# Nanobody mutations at the interface with an Hpt domain-containing protein

The target is a bacterial Hpt domain-containing protein.

Target sequence: MTGDGLSSPVDLSYLQEYTDGDTEMIASLLDVFRETVSESLEVLKSAIQDPSMASWKSAAHKLKGAAGYVGATHMKALCDTAQNMDEGTLEEKQARFNEILYSYERVTLFLKERKL

Starting nanobody, numbered sequentially: QVQLVESGGGVVQTGDSLMLSCTVSGHISGIIILGWFRQTPRKQREFVAAILWNSARTIYGNSVKGRFTVSRDNAKNMVYLRMNSLKPEDTAVYFCAVHRLGEDSSGDTVIYVYWGQGTQVTVSS

Co-folded model of the target and the binder:
């Protein structure tokens, strides 16, 4: 098998650079990341059925920022795509939500394997 | 551009308390962490304490946990470090730092780190 399964869902060098390698600060940034993503995913999910795009775009923007600062570049790209939707059917929004959720699950497993 | 100004340093005795302040100004949108680091001539810079912008959650280095408290005043864009039960080993130059989300020239999200000038804390035996 080839594809995205071979690429790292997180580039830890981002966190190491920003924290000067401090392990407690890295752990705290990751805690903030998990809290932000958990909260924003709930908002994004609820926004699937909202005909207004405001909550959708706001949640996607927060997810994109969080993914960016931890080095989850694939997740960040998916969030960027969602943020830039000017409109969307329920089906389209569900698809974008599902792929963001899957990318976050990959990030979570990666971090767990490293005891982060 | 983010500007950081520390104040409140000085010379105190073992067991005393001291409070440092950091005023944050300039382009403050996108800040995610405000923190304190310290430096002695013989060691690499050491993490002291930080406060996370959105959740207000605080984190502490092991050597200061239980003695130091970090807090903020969002209305004044200020971050504080209250240092209790000071020891000679707390003697250092203390730096305020901000981690801010920004974009590079390609439009990619990056973290920028800004540092203050530092304030000296000296704890006498």
């Amino acid at each position: 098998m080839t594809g995205d399964g071979l690429s790292s869902p997180v580039d830890l060098s981002y966190l190491q650079e920003y924290t000067d390698g401090d392990t407690e600060m890295i752990a705290s940034l990751l805690d903030v990341f998990r809290e932000t993503v958990s909260e924003s995913l709930e908002v994004l999910k609820s926004a699937i059925q909202d005909p207004s795009m405001a909550s959708w775009k706001s949640a996607a923007h927060k997810l994109k920022g969080a993914a960016g600062y931890v080095g989850a570049t694939h997740m960040k790209a998916l969030c960027d795509t969602a943020q830039n939707m000017d409109e969307g059917t329920l089906e389209e929004k569900q698809a974008r939500f599902n792929e963001i959720l899957y990318s976050y699950e990959r990030v979570t497993l990666f971090l767990k394997e490293r005891k982060l | 551009q983010v500007q950081l100004v520390e104040s409140g340093g000085g010379v105190v005795q073992t067991g005393d308390s001291l409070m440092l302040s950091c005023t944050v100004s300039g382009h403050i949108s996108g800040i995610i962490i405000l923190g304190w680091f310290r430096q002695t001539p013989r060691k690499q810079r050491e993490f002291v304490a930080a406060i996370l912008w959105n959740s207000a959650r605080t984190i502490y280095g092991n050597s200061v946990k239980g003695r130091f408290t970090v807090s903020r005043d969002n209305a004044k864009n200020m971050v504080y470090l209250r240092m209790n039960s000071l020891k000679p080993e707390d003697t250092a130059v203390y730096f305020c730092a901000v981690h801010r989300l920004g974009e590079d020239s390609s439009g990619d999200t990056v973290i920028y780190v800004y540092w203050g000038q530092g304030t000296q804390v000296t704890v006498s035996s």

All structures and binding effects reported here come from computation, not from experiment.

## CDR1 and CDR2 along the target's helices

Round 1 mutates the binder's isoleucine 32 to lysine, at a CDR1 position that rests against the target's Tyr69. Predicted binding is weakened relative to the running best, here the starting design. No reliable pose emerges, possibly because a charge suits this aromatic contact poorly.

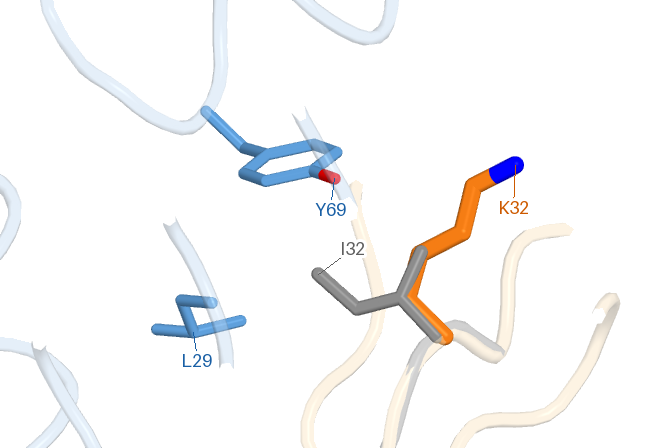
Isoleucine 32 to lysine, overlaid on the earlier pose near target Leu29 and Tyr69, with the old side chain gray, the new one orange and target residues blue. In every panel, a dashed line is a polar contact in that particular model; the discussion ignores those that don't recur across predictions.

Round 2 combines arginine 57 to lysine, aspartate 108 to asparagine and valine 113 to threonine. Arg57 forms a salt bridge with the target's Glu35, while the other two graze its Lys76 and Tyr18, respectively. If these mutations are applied, binding is expected to go down. The complex is too uncertain to show which is responsible.

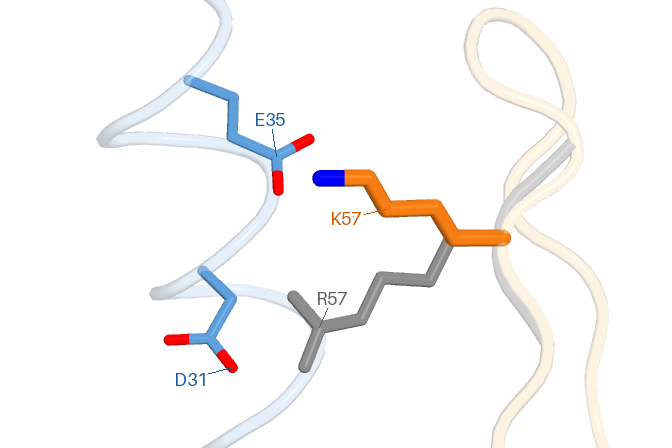
Arginine 57 to lysine, overlaid on the earlier pose near target Asp31 and Glu35.

Round 3 pairs arginine 57 to lysine with leucine 52 to tyrosine and isoleucine 59 to valine. The old residues meet the target's Glu35, Val32 and Ser28, respectively. This variant, set against the running best, is a weaker predicted binder, and its placement is unresolved. Lys57 recurs from round 2 but is never tested alone.

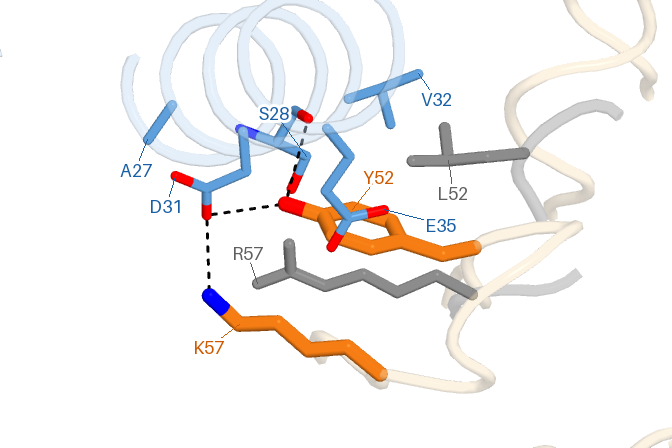
Leucine 52 to tyrosine and arginine 57 to lysine, with target Ala27, Ser28, Asp31, Val32 and Glu35.

## The surface around the target's Met25 and Leu29

Round 4 makes isoleucine 59 to tryptophan, histidine 99 to tyrosine and valine 113 to isoleucine. Ile59 touches the target's Ser28, His99 contacts its Met25 and Tyr18 and hydrogen-bonds to the Tyr18 backbone, and Val113 skims Tyr18. With these mutations, predicted binding goes up, and all three are carried forward.

Trp59 extends to the target's Asp31, Tyr99 trades the Tyr18 contacts for Leu29 while keeping Met25, and Ile113 settles against Tyr18. The binder's Ile33 also reaches the target's Val32. The larger side chains probably bury more surface together.

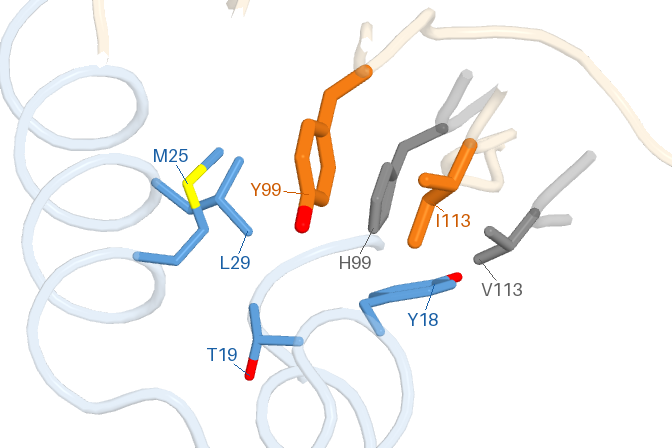
Histidine 99 to tyrosine and valine 113 to isoleucine, with target Tyr18, Thr19, Met25 and Leu29.

Round 5 tests isoleucine 33 to phenylalanine, arginine 57 to tyrosine and tryptophan 59 to phenylalanine. Ile33 lies against the target's Ser28, Leu29 and Val32, Arg57 now bridges its Asp31 and Glu35, and Trp59 covers Ser28 and Asp31. When these are introduced, modeled binding is greatly weakened. With no dependable pose, crowding at 33 and the lost charge at 57 are only candidate causes.

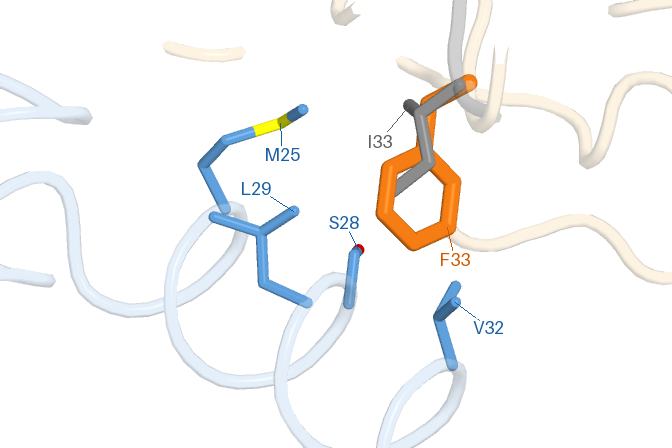
Isoleucine 33 to phenylalanine, overlaid on the earlier pose near target Met25, Ser28, Leu29 and Val32.

Round 6 brings isoleucine 33 to glutamine, glutamate 103 to threonine and isoleucine 111 to phenylalanine. Ile33 has the same partners, and Glu103 brushes the target's His61. Ile111 contacts the target's Tyr18, Leu29 and Tyr69, and its backbone hydrogen-bonds to Tyr18. The modeling suggests that the set loosens binding sharply and leaves the pose uncertain. A polar amide at 33 or a rigid ring at 111 could disturb this largely nonpolar patch.

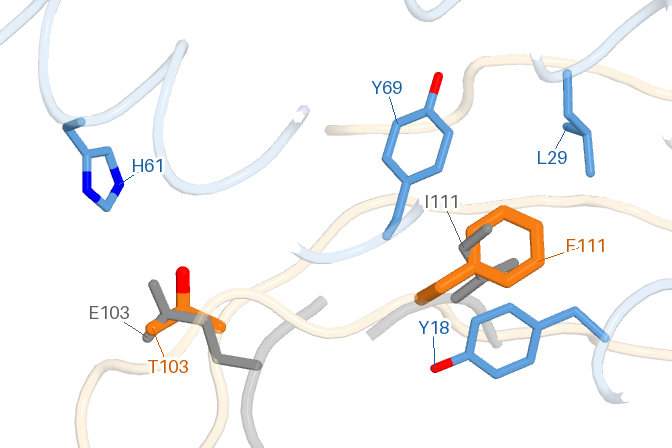
Isoleucine 111 to phenylalanine and glutamate 103 to threonine, with target Tyr18, Leu29, His61 and Tyr69.

Round 7 applies isoleucine 33 to leucine, tyrosine 99 to serine and isoleucine 111 to tyrosine. All three old residues touch the target's Leu29. Predicted binding is much weakened relative to the running best. No trustworthy complex results, perhaps because the packing around Leu29 changes from three sides at once.

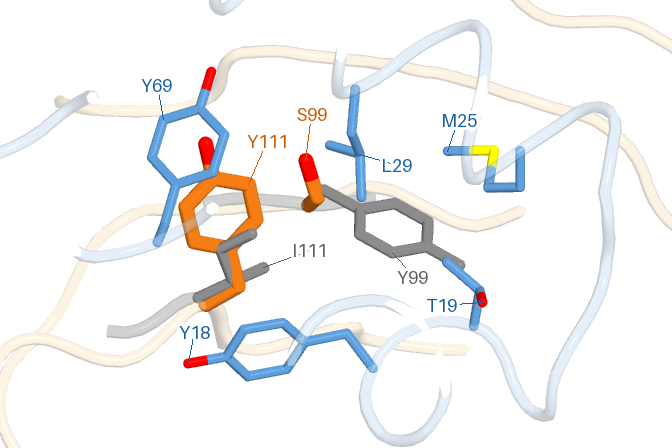
Isoleucine 111 to tyrosine and tyrosine 99 to serine, overlaid on the earlier pose near target Tyr18, Thr19, Met25, Leu29 and Tyr69.

## CDR3 and its neighbors

Round 8 changes aspartate 108 to threonine, where the aspartate now forms a salt bridge with the target's Lys76. If this mutation is applied, binding is predicted to drop. Thr108 makes only a glancing contact with Lys76, although the binder's Ile32 gains contact with the target's Val32. Losing the charge pair is the likely cost.

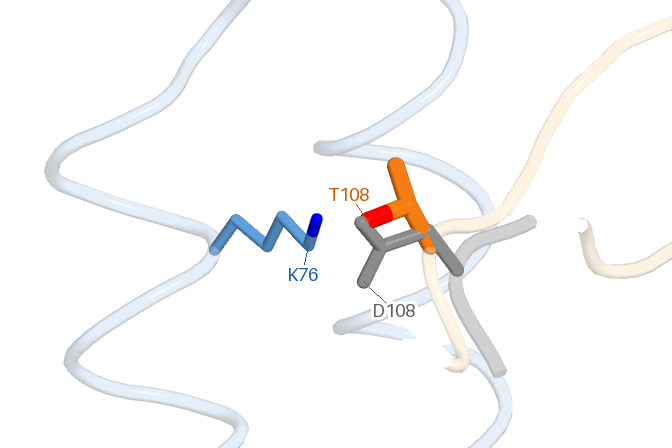
Aspartate 108 to threonine, with target Lys76.

Round 9 returns tyrosine 99 to histidine, replacing the ring that sits against the target's Met25 and Leu29. The variant is a far weaker predicted binder than the running best and cannot be placed with confidence. This isolates Tyr99 as important in this background, probably because the smaller, more polar histidine covers those residues less well.

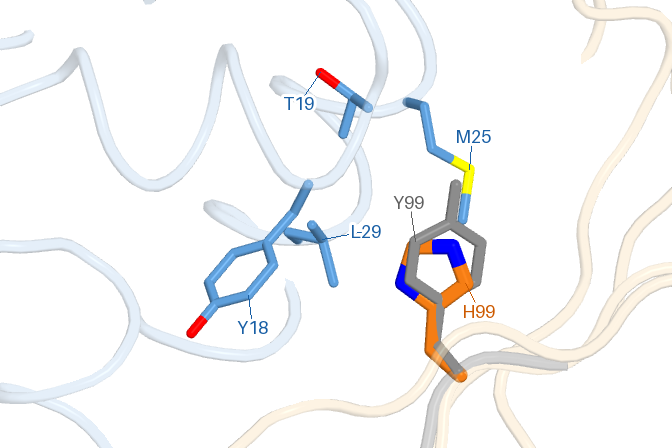
Tyrosine 99 to histidine, overlaid on the earlier pose near target Tyr18, Thr19, Met25 and Leu29.

Round 10 combines alanine 50 to glycine, leucine 101 to tyrosine and isoleucine 111 to proline. Ala50 lightly meets the target's Met25 and Ser28, Leu101 leans on its Tyr69, and Ile111 spans Tyr18, Leu29 and Tyr69. With these mutations, computed binding falls steeply. The pose is unresolved, though proline, which restricts the backbone and lacks an amide hydrogen, is a plausible contributor.

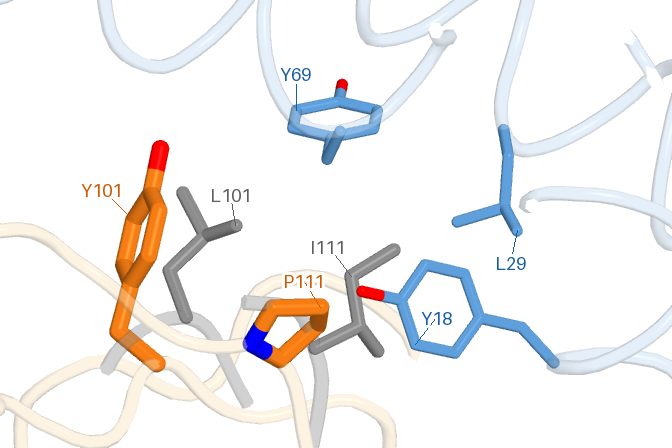
Isoleucine 111 to proline and leucine 101 to tyrosine, overlaid on the earlier pose near target Tyr18, Leu29 and Tyr69.

Round 11 takes tyrosine 99 to glycine, again at the contact with the target's Met25 and Leu29. When this is introduced, predicted binding is severely weakened. No convincing pose remains, consistent with a need for a large ring here.

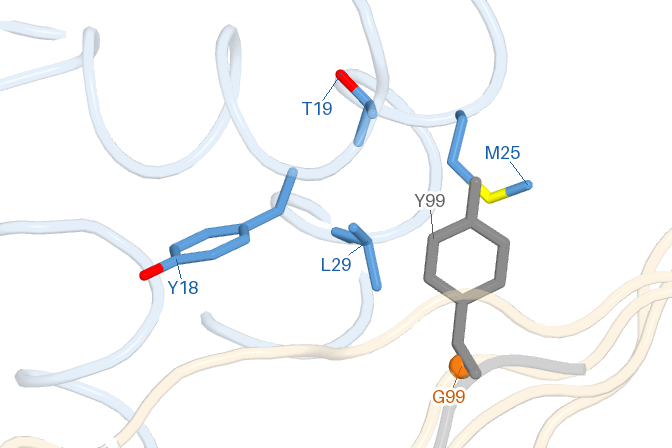
Tyrosine 99 to glycine, with target Tyr18, Thr19, Met25 and Leu29.

Round 12 makes isoleucine 33 to leucine, leucine 52 to methionine and leucine 101 to alanine. Ile33 meets the target's Ser28, Leu29 and Val32, Leu52 its Val32, and Leu101 its Tyr69. The modeled complex suggests that the set loosens binding.

The binder shifts. Leu33 now contacts the target's Tyr18, Met25 and Leu29, with a backbone hydrogen bond to Tyr18, and Met52 adds Leu29, while Ala101 has no lasting partner. Arg57 loses its salt bridge to the target's Asp31, and Ile111 loses Leu29. The new contacts apparently do not offset these losses.

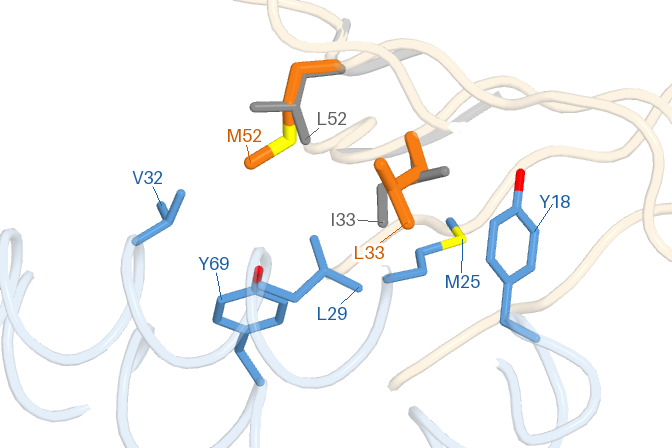
Isoleucine 33 to leucine and leucine 52 to methionine, with the old binder overlaid on the new pose near target Tyr18, Met25, Leu29, Val32 and Tyr69.

Round 13 tests isoleucine 111 to phenylalanine alone, among the target's Tyr18, Leu29 and Tyr69. Predicted binding is greatly weakened relative to the running best, with no credible pose. This mutation could by itself account for round 6, and the site probably depends on isoleucine's shape as well as its hydrophobicity.

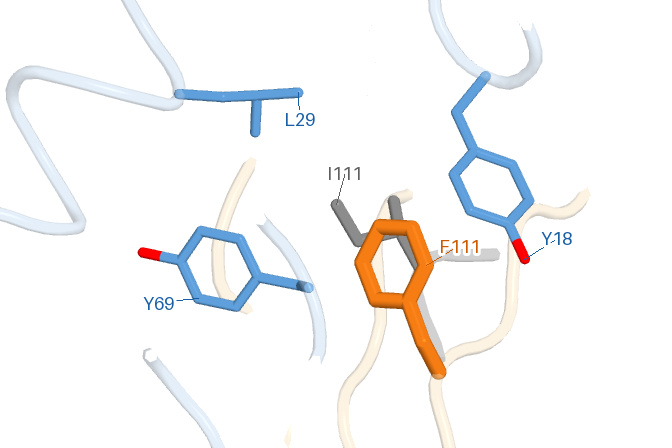
Isoleucine 111 to phenylalanine, with target Tyr18, Leu29 and Tyr69.

## The loops around the target's Val32 and Tyr69

Round 14 mutates isoleucine 32 to leucine, isoleucine 33 to valine and leucine 34 to methionine. Ile32 only grazes the target's Leu29 and Val32, Ile33 contacts both along with Ser28, and Leu34 has no steady partner. If these are applied, binding is expected to rise substantially, and all three enter the running best.

Leu32 engages the target's Leu29, Val32 and Tyr69, Val33 exchanges Val32 for Met25, and Met34 stays out of contact. Leu52 adds the target's Ser28, and Trp59 adds its Glu24 and Ala27. The Arg57 bridge to Glu35 and the Ile111 hydrogen bond are lost. CDR1 seems to fit more closely, but no single mutation can be credited.

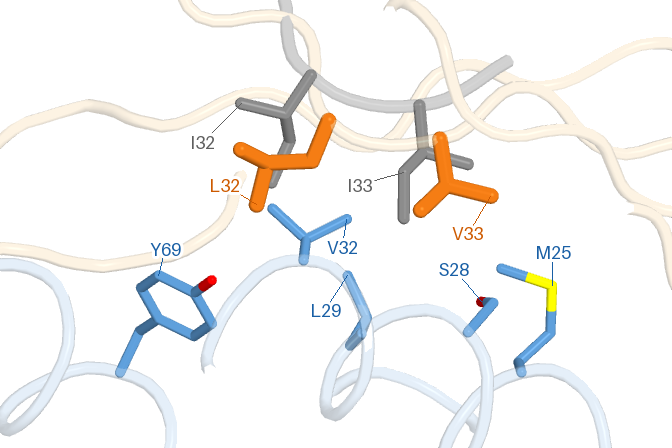
Isoleucine 33 to valine and isoleucine 32 to leucine, with target Met25, Ser28, Leu29, Val32 and Tyr69.

Round 15 joins leucine 52 to glutamate with leucine 101 to tyrosine and isoleucine 111 to proline. Leu52 touches the target's Ser28 and Val32, while the CDR3 pair have the same partners as in round 10. The variant is a much weaker predicted binder, and its pose is indeterminate. Besides repeating that pair, it puts a negative charge near the target's Asp31 and Glu35, which may repel it.

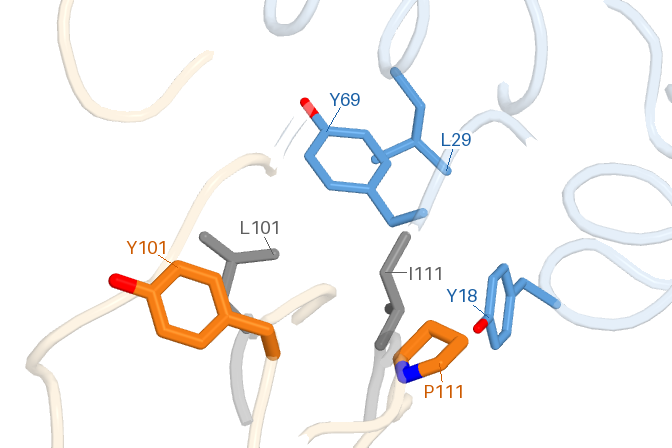
Isoleucine 111 to proline and leucine 101 to tyrosine, overlaid on the earlier pose near target Tyr18, Leu29 and Tyr69.

Round 16 changes leucine 52 to threonine, at the same contact with the target's Ser28 and Val32. With this mutation, predicted binding goes up, and it is kept. Thr52 retains only Val32, but the binder's Ser55 gains a hydrogen bond to the target's Glu35, and Ile111 recovers its bond to Tyr18. The shorter side chain may let CDR2 sit closer.

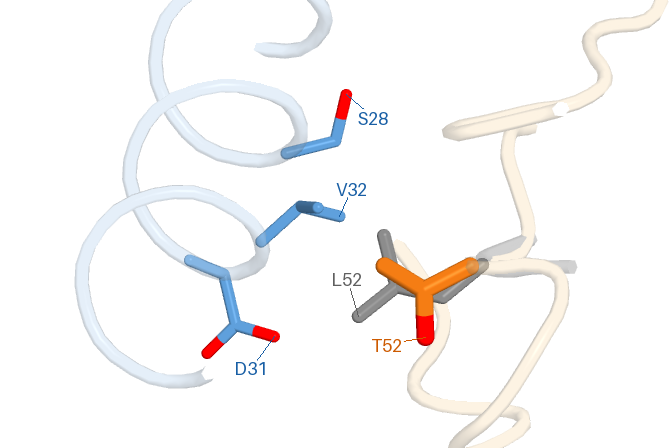
Leucine 52 to threonine, with target Ser28, Asp31 and Val32.

Round 17 makes arginine 57 to asparagine, where the arginine forms a salt bridge with the target's Asp31. When this is introduced, modeled binding is essentially unchanged, and Arg57 stays. Asn57 hydrogen-bonds to Asp31, so a neutral donor appears sufficient in this background.

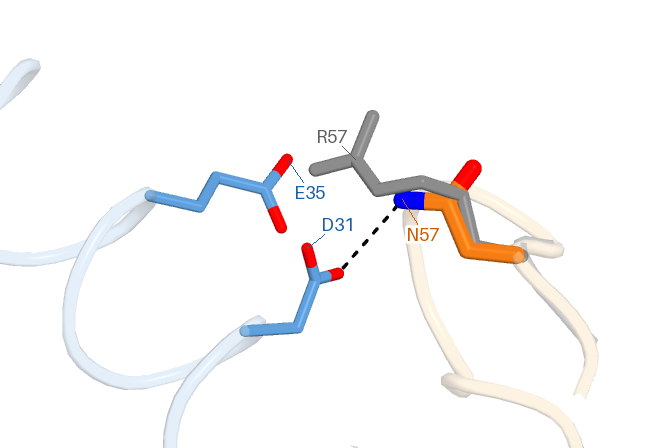
Arginine 57 to asparagine, with target Asp31 and Glu35.

Round 18 combines valine 33 to isoleucine, leucine 101 to asparagine and isoleucine 111 to leucine. Val33 meets the target's Met25, Ser28 and Leu29, Leu101 its Tyr69, and Ile111 its Tyr18, Leu29 and Tyr69. The modeled complex suggests that the set loosens binding markedly.

Ile33 adds the target's Val32, and Asn101 keeps Tyr69 while hydrogen-bonding to the Gly65 backbone. However, Leu111 loses Tyr69, and the binder's Leu32 and Tyr99 both lose the target's Leu29. The looser hydrophobic packing probably outweighs the gains.

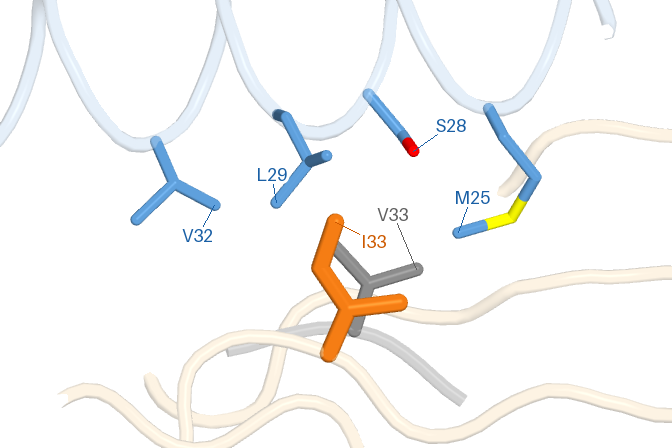
Valine 33 to isoleucine, with target Met25, Ser28, Leu29 and Val32.

## The interface as a whole

The best design comes from round 16 and is predicted to bind far better than the start, with a confidently modeled interface. It carries Leu32, Val33, Met34, Thr52, Trp59, Tyr99 and Ile113.

Final sequence: QVQLVESGGGVVQTGDSLMLSCTVSGHISGILVMGWFRQTPRKQREFVAAITWNSARTWYGNSVKGRFTVSRDNAKNMVYLRMNSLKPEDTAVYFCAVYRLGEDSSGDTVIYIYWGQGTQVTVSS

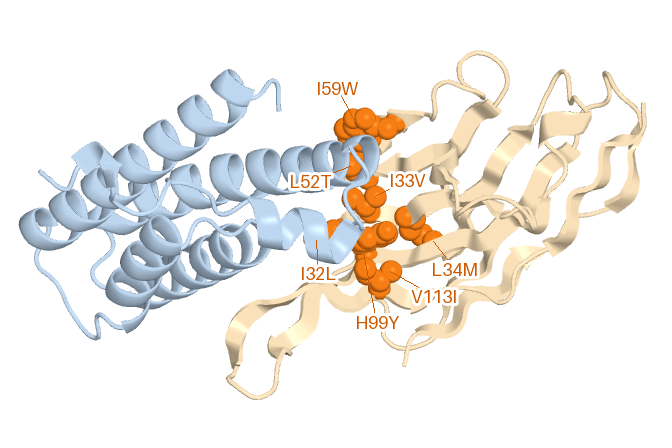
The final complex, with the target pale blue, the binder pale orange and side chains that differ from the start as orange spheres.

The predictions favor closely fitted coverage of the target's Tyr18, Met25, Leu29, Val32 and Tyr69. The clearest binder preferences are a large aromatic, tyrosine, at 99 and isoleucine at 111. Leu32, Val33, Leu101 and Ile113 complete the aliphatic surface and Trp59 lies along the target's helix, though these are supported only in combination. The framework's Phe37 and Phe47 also contact the target's Met25.

Around that core, the predictions favor a compact threonine at 52, arginine or asparagine at 57 for the target's Asp31, and aspartate at 108 for its Lys76. They disfavor lysine at 32, smaller residues at 99, phenylalanine at 111 and a neutral threonine at 108. Every tested combination that replaces Ile111 or Leu101 also lowers predicted binding.